# Reading a minibinder's interface with ribosome-binding factor A

The target is bacterial ribosome-binding factor A: MAKNRISRINDEIQRELSDLLRTVKDPRLHSTMVSITHVETTSDLRYAKIYISALDKSYEKDTLKGLKSAAGYLRRELGAALKLRYTPELVFEADDSIAHGAHILDILHGIEEKEDLRESAEDPEDAEDEGGENT

The starting design is a 69-residue minibinder: HFTEEEKALIEELKASIELIKKKLEHMMEEYNLYKREGEEKDARQIKGLRNQYDKFYQPLKKLLKRLEQ

Predicted structure:
């Protein structure tokens, strides 16, 4: 029950903040496309971690600074839009999903390559050439 | 045969795929909104960002399918 309510709050925050980001005037938020990719609200509703991704990663630090500067504005607008009794404070963080996924892919590709090498060693054409050469 | 460490990585892969899938779905909603509003620059840019995520999502999904066969 509590987890389902927090999950719904997270979804609502994500959707509403995605709309509200378009209204922020700070030029650091418009140097590149920015998307809110994930929201994690604490169970006591005091804080919401807002994960963001920037199209151009070279602007990521400036984007986070702009979001931090706009956090009060965004929190007020979020509270008005969602009509929550208490609106969490917003903490903006960079989304690491692509870096994490790339790391998993590298490790598991190593596992897959071992399996492919075992399959290649069992290839019937390699067995035929091996038999012909071993005479 | 997968080791316990390899099994844990496969479960992490499944969790990562599901999380990235949700992020891709949200970015598609953003794209559709921009297109409906005639915001062609924003639509192109969010599509570009979505492509960065899809670039890692597709290989991860294909790898999971191969590992589960």

The binder lays two helices across a site made of the target's strands (including Ser35, Thr37 and Ser53), loops (Met33, Leu55 and Asp95) and helices (around Arg22, and from Ser97 to Glu112). All structures and binding outcomes here come from computation rather than measurement. Each variant is built on the running best, initially the starting design, and compared with it.

## The target's loops and flanking helices

Q: Leu49, on binder helix 2, rests against target Ser53 and Leu55. What does L49N do?

A: It ranks far worse, and no reliable bound arrangement emerges. Asparagine is close to leucine in size but polar, so this spot probably needs a nonpolar side chain.

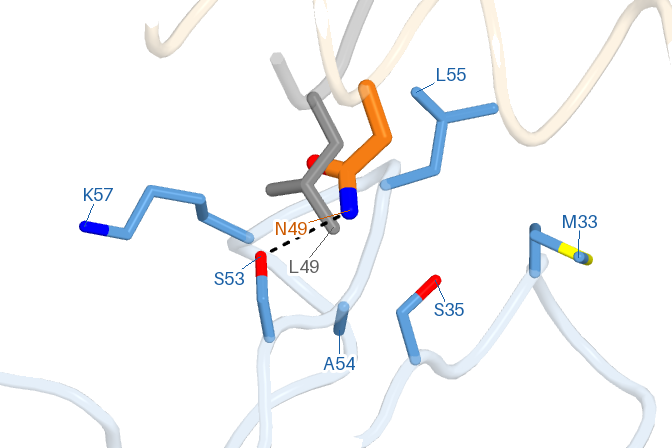
L49N near target Ser53 and Leu55, with the old side chain gray, the new one orange and target residues blue. In every panel, a dashed line is a polar contact in that particular model; only those that persist from model to model count as bonds in the text.

Q: Binder Asp42 touches target Met33, and binder Gln52 hydrogen-bonds to the backbone of target Leu55. How does D42W with Q52M fare?

A: The pair is expected to reduce affinity. The tryptophan meets target Arg22 and the methionine target Ile98. These contacts may not repay the lost ones, though either substitution could be responsible.

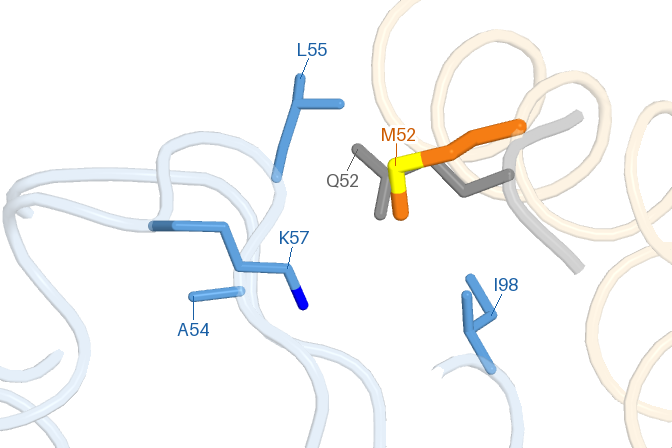
Q52M beside target Leu55 and Ile98.

Q: What about D42Y, again beside target Met33, with R66Y, which replaces a salt bridge to target Glu112?

A: This variant ranks worse. Both tyrosines keep the old partners, but the salt bridge becomes a hydrogen bond. Binder His26 also loses its bond to target Ile36, and binder Tyr34 leaves target Met33, so the cost may be spread out.

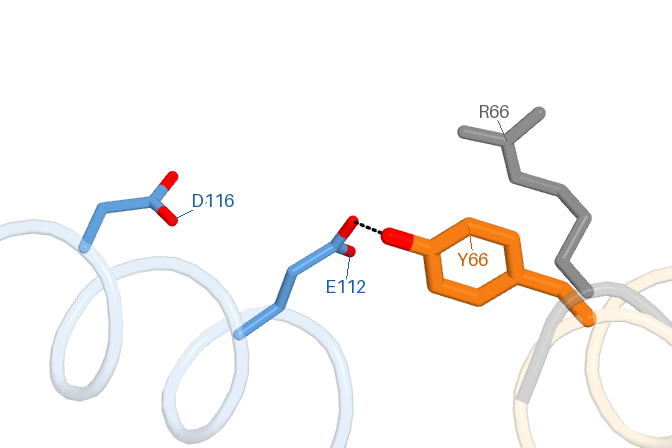
R66Y with target Glu112 and Asp116.

Q: On binder helix 1, Leu19 grazes target His38, while binder Leu33 just reaches target Asp19 and Arg22. What follows from L19R with L33Y?

A: A predicted gain makes this the running best. Binder Tyr33 lies against target Arg22, which loses its salt bridge to binder Glu37, while the new arginine only brushes target His100. Aromatic rings pair well with arginine, a plausible explanation, but neither substitution is tested alone.

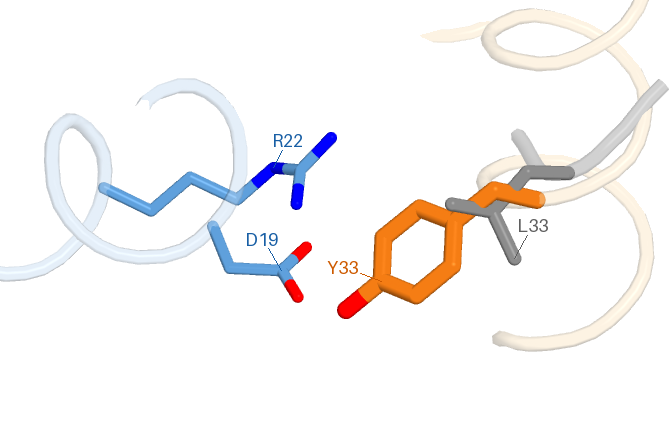
L33Y with target Asp19 and Arg22.

## The strands and their surroundings

Q: Binder Lys23 touches target Thr37, forms a salt bridge with target Asp95 and hydrogen-bonds to target Ser97. Binder Tyr34 hydrogen-bonds to target Arg22 and touches target Met33. How does K23R with Y34Q compare?

A: It is expected to be a weaker binder. Arginine keeps the lysine's interactions, whereas glutamine scarcely reaches target Arg22. The missing ring is the likelier cause, though it is not isolated.

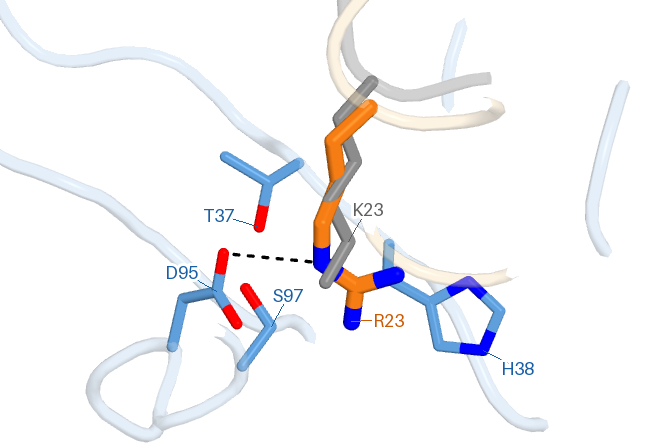
K23R among target Thr37, His38, Asp95 and Ser97.

Q: Binder Met27 makes only glancing contact with target Ser35 and Thr37. Does M27Q matter?

A: Yes, the predicted loss is large. Glutamine makes the same faint contacts, but binder His26 loses its hydrogen bond to the backbone of target Ile36. Perhaps methionine helps seat the helix against the strand in a way a polar amide cannot.

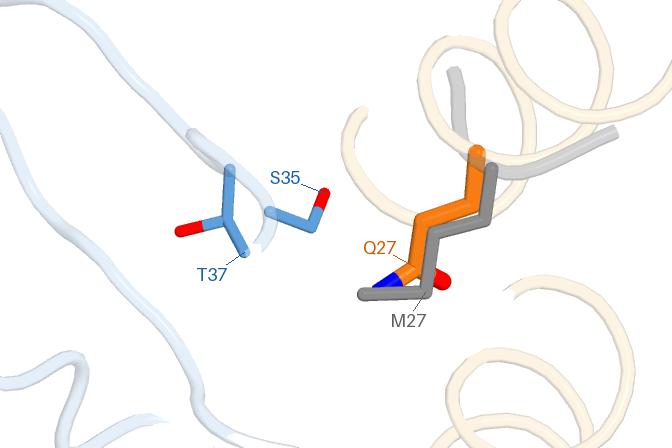
M27Q beside target Ser35 and Thr37.

Q: Binder Leu9 skims target Ile104, Ile107, Leu108 and Ile111, and binder Gln52 bonds to the target backbone at Leu55. What comes of L9Y with Q52K?

A: The ranking hardly moves, and neither is kept. Tyrosine settles against target Ile107, Leu108 and Ile111, while lysine trades the hydrogen bond for contact with target Ile98. Gains and losses may cancel.

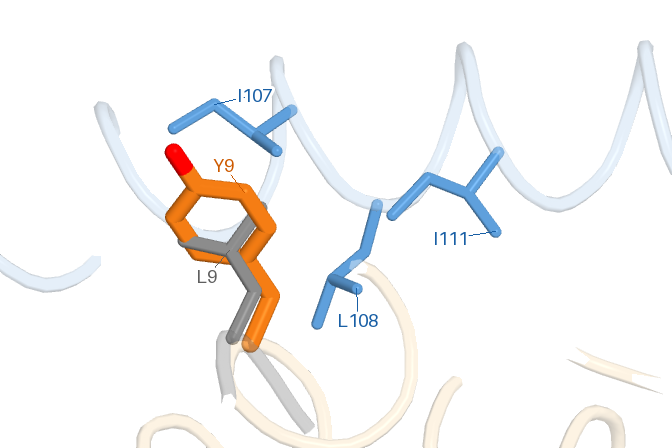
L9Y with target Ile107, Leu108 and Ile111.

Q: Binder Tyr53 lies against target Ser53, Asp95 and Ile98, hydrogen-bonding to the first two. What if Y53F removes its hydroxyl while Q52T shortens the neighbor bonded to target Leu55?

A: Predicted affinity is about level, so the running best stands. All these hydrogen bonds go, but phenylalanine preserves the packing, suggesting that the ring matters more than the hydroxyl.

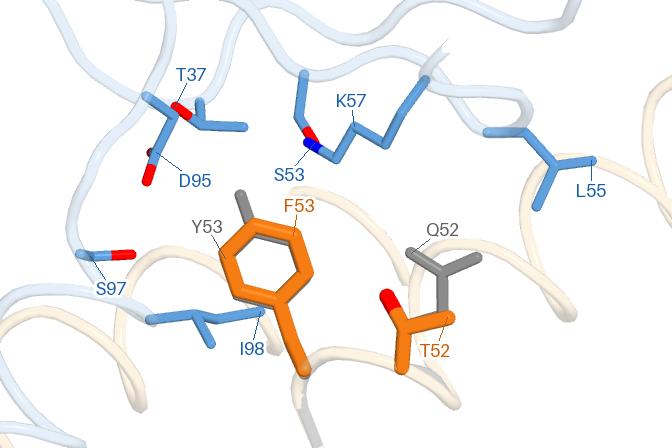
Y53F and Q52T near target Ser53, Leu55, Asp95 and Ile98.

Q: Suppose Y53V replaces that same ring, and Y33H changes the tyrosine lying on target Arg22. What then?

A: The variant is expected to be a far weaker binder and cannot be placed with confidence. Valine is probably too short to fill the ring's space, although the histidine may contribute.

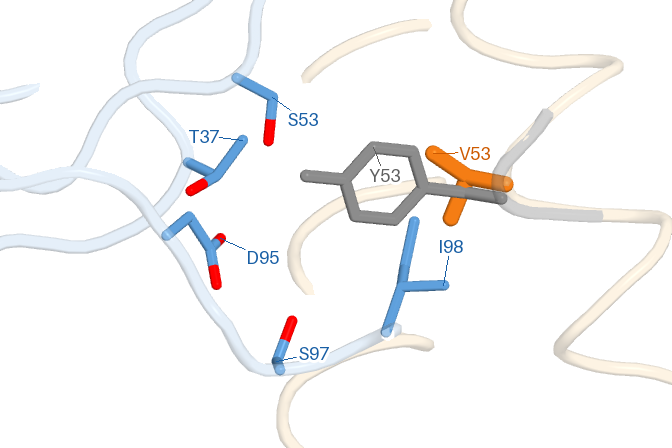
Y53V with target Ser53, Asp95 and Ile98.

Q: Binder Tyr34 covers target Arg22 and Met33, and binder Leu49 covers target Ser53 and Leu55. Where does Y34S with L49S land?

A: It ranks far worse, with no dependable model of the complex. Small, polar serines presumably leave both patches uncovered.

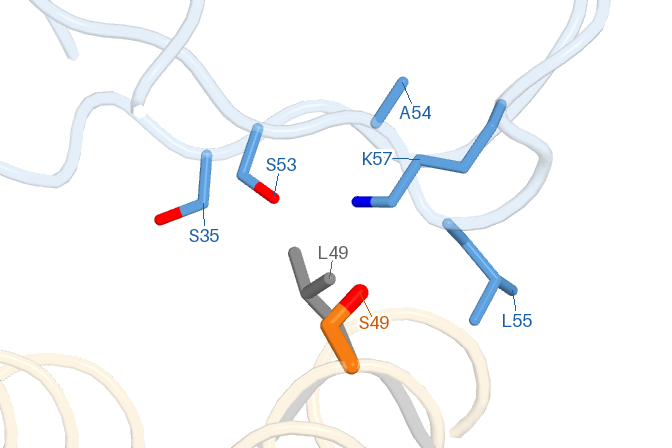
L49S, laid onto the earlier design's pose, near target Ser53 and Leu55.

Q: L49W enlarges the side chain on target Ser53 and Leu55, while F56M replaces a ring on target Ile98, Gly101 and Ala102. What is their joint effect?

A: They are expected to reduce affinity sharply, and the binder's placement becomes uncertain. Tryptophan may be too bulky for the leucine's spot, but this variant alone cannot separate the two substitutions.

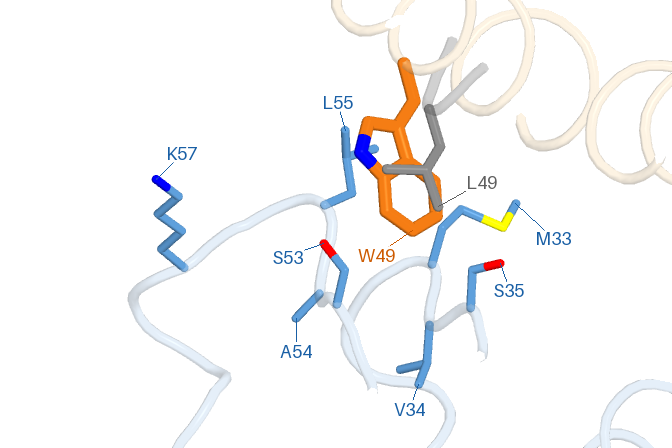
L49W among target Met33, Ser53 and Leu55.

## Along the binder's first helix

Q: Binder Glu29 lightly brushes target Arg15. What does E29M change?

A: It ranks about the same and is set aside. Methionine finds no lasting partner on the target, so the position appears peripheral.

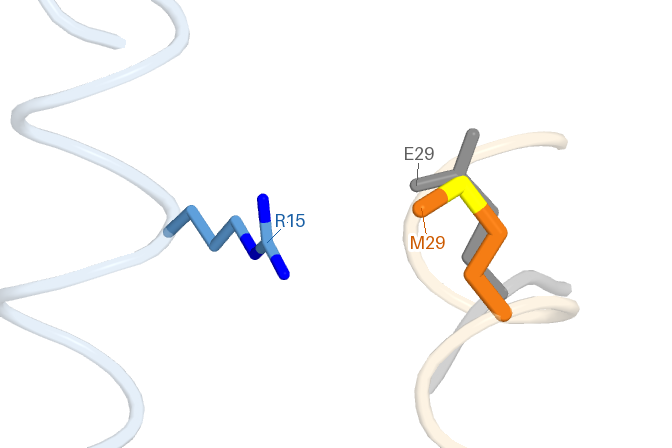
E29M with target Arg15.

Q: Binder Glu12 hydrogen-bonds to target His100 and touches target Ile104, and binder Tyr33 leans on target Arg22. How about E12P with Y33L?

A: No clear gain or loss is predicted, and the pair is dropped. Neither new residue holds a contact, but the binder's N-terminal end picks up target Glu115 and Arg118. That may compensate, even though proline usually disrupts helices.

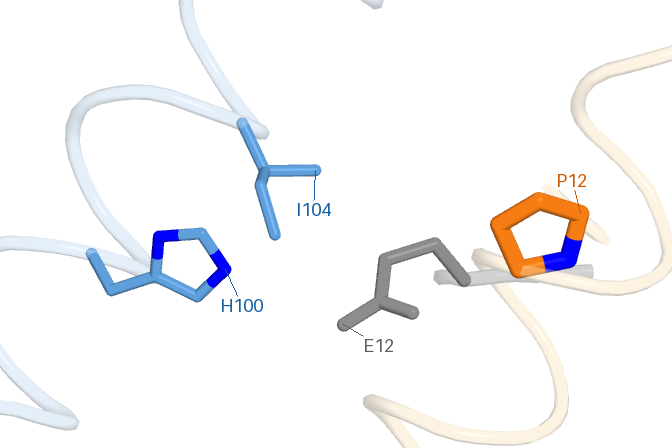
E12P near target His100 and Ile104.

Q: Binder His26 touches target Gln14 and bonds to the backbone of target Ile36, while binder Glu30 bonds to target Ser35. What happens with H26N and E30S?

A: A large predicted loss follows. Both hydrogen bonds vanish, and binder Tyr33 and Tyr34 lose packing against target Arg22 and Met33, respectively. The replacements are polar but probably too short to reach the strand.

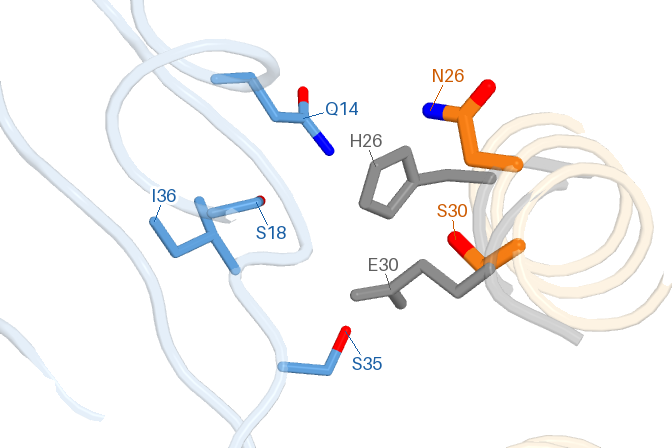
H26N and E30S with target Gln14, Ser18, Ser35 and Ile36.

Q: Binder Lys23 lies on target Thr37, with polar links to target Asp95 and Ser97. How does K23I fare?

A: It is expected to enhance affinity and becomes the running best. Isoleucine keeps only the contact with target Thr37, but binder Arg19 now meets target His38 and forms a salt bridge with target Glu40, and binder His26 bonds to target Ser18. A compact nonpolar side chain may let the helix settle more favorably.

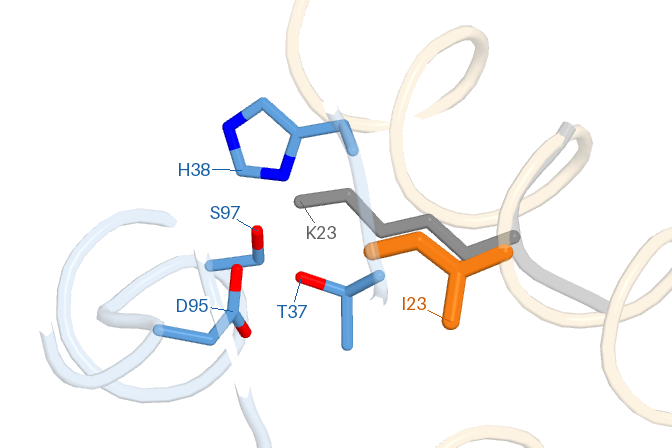
K23I among target Thr37, His38, Asp95 and Ser97.

## The target helix beyond Ser97

Q: Binder Phe56 sits over target Ile98, Gly101 and Ala102. What does a charge do here, in F56E?

A: The ranking is essentially unchanged, so phenylalanine stays. Glutamate covers the same residues and hydrogen-bonds to the backbone of target Ala102, suggesting that this position does not require a ring.

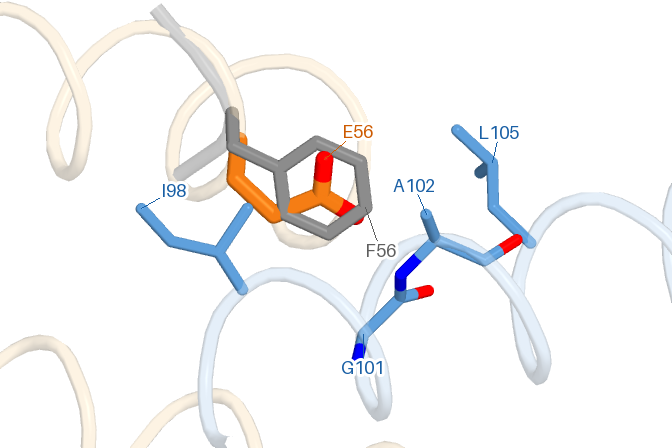
F56E with target Ile98, Gly101, Ala102 and Leu105.

Q: What if F56M replaces that ring while L63M changes the leucine touching target Leu105, Leu108 and His109?

A: This variant ranks better and takes over as the running best. Binder Met56 keeps the ring's partners, and binder Met63 adds target Glu112. Flexible methionines may fit this helix more closely, though neither earns the credit alone. The result also points to L49W as the likelier problem in its earlier pairing with F56M.

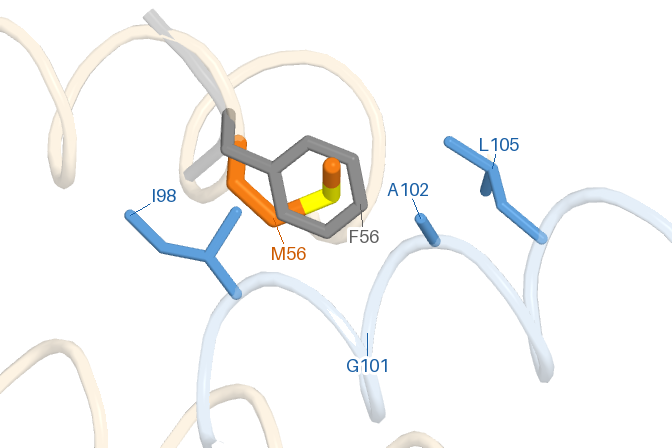
F56M with target Ile98, Gly101, Ala102 and Leu105.

## The whole interface

The overall best carries L19R, K23I, L33Y, F56M and L63M. It ranks far better than the start, and its interface is predicted with confidence.

Its sequence is: HFTEEEKALIEELKASIERIKKILEHMMEEYNYYKREGEEKDARQIKGLRNQYDKMYQPLKKMLKRLEQ

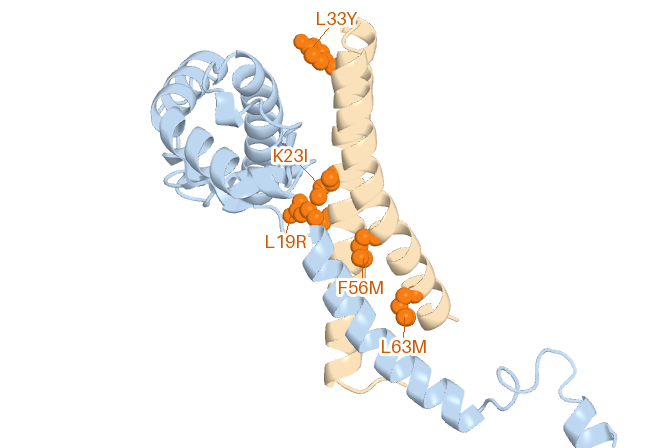
The final complex, with the target pale blue, the binder pale orange and side chains that differ from the start as orange spheres.

On binder helix 2, the predictions favor leucine at 49 against target Ser53 and Leu55, an aromatic ring at 53, and methionines at 56 and 63 together along the target helix. On binder helix 1, they favor His26 and Glu30 for hydrogen bonds to the strand, with nonpolar Ile23 and Met27 nearby. They also favor binder Tyr34 over target Arg22 and Met33, and binder Arg19 and Tyr33 as a pair.

Binder positions 9, 12, 29 and 52 appear more forgiving. The predictions argue against polar or very bulky residues at binder position 49, glutamine at 27, and the combinations that shorten side chains at 26 and 30 or remove the rings at 34 or 53.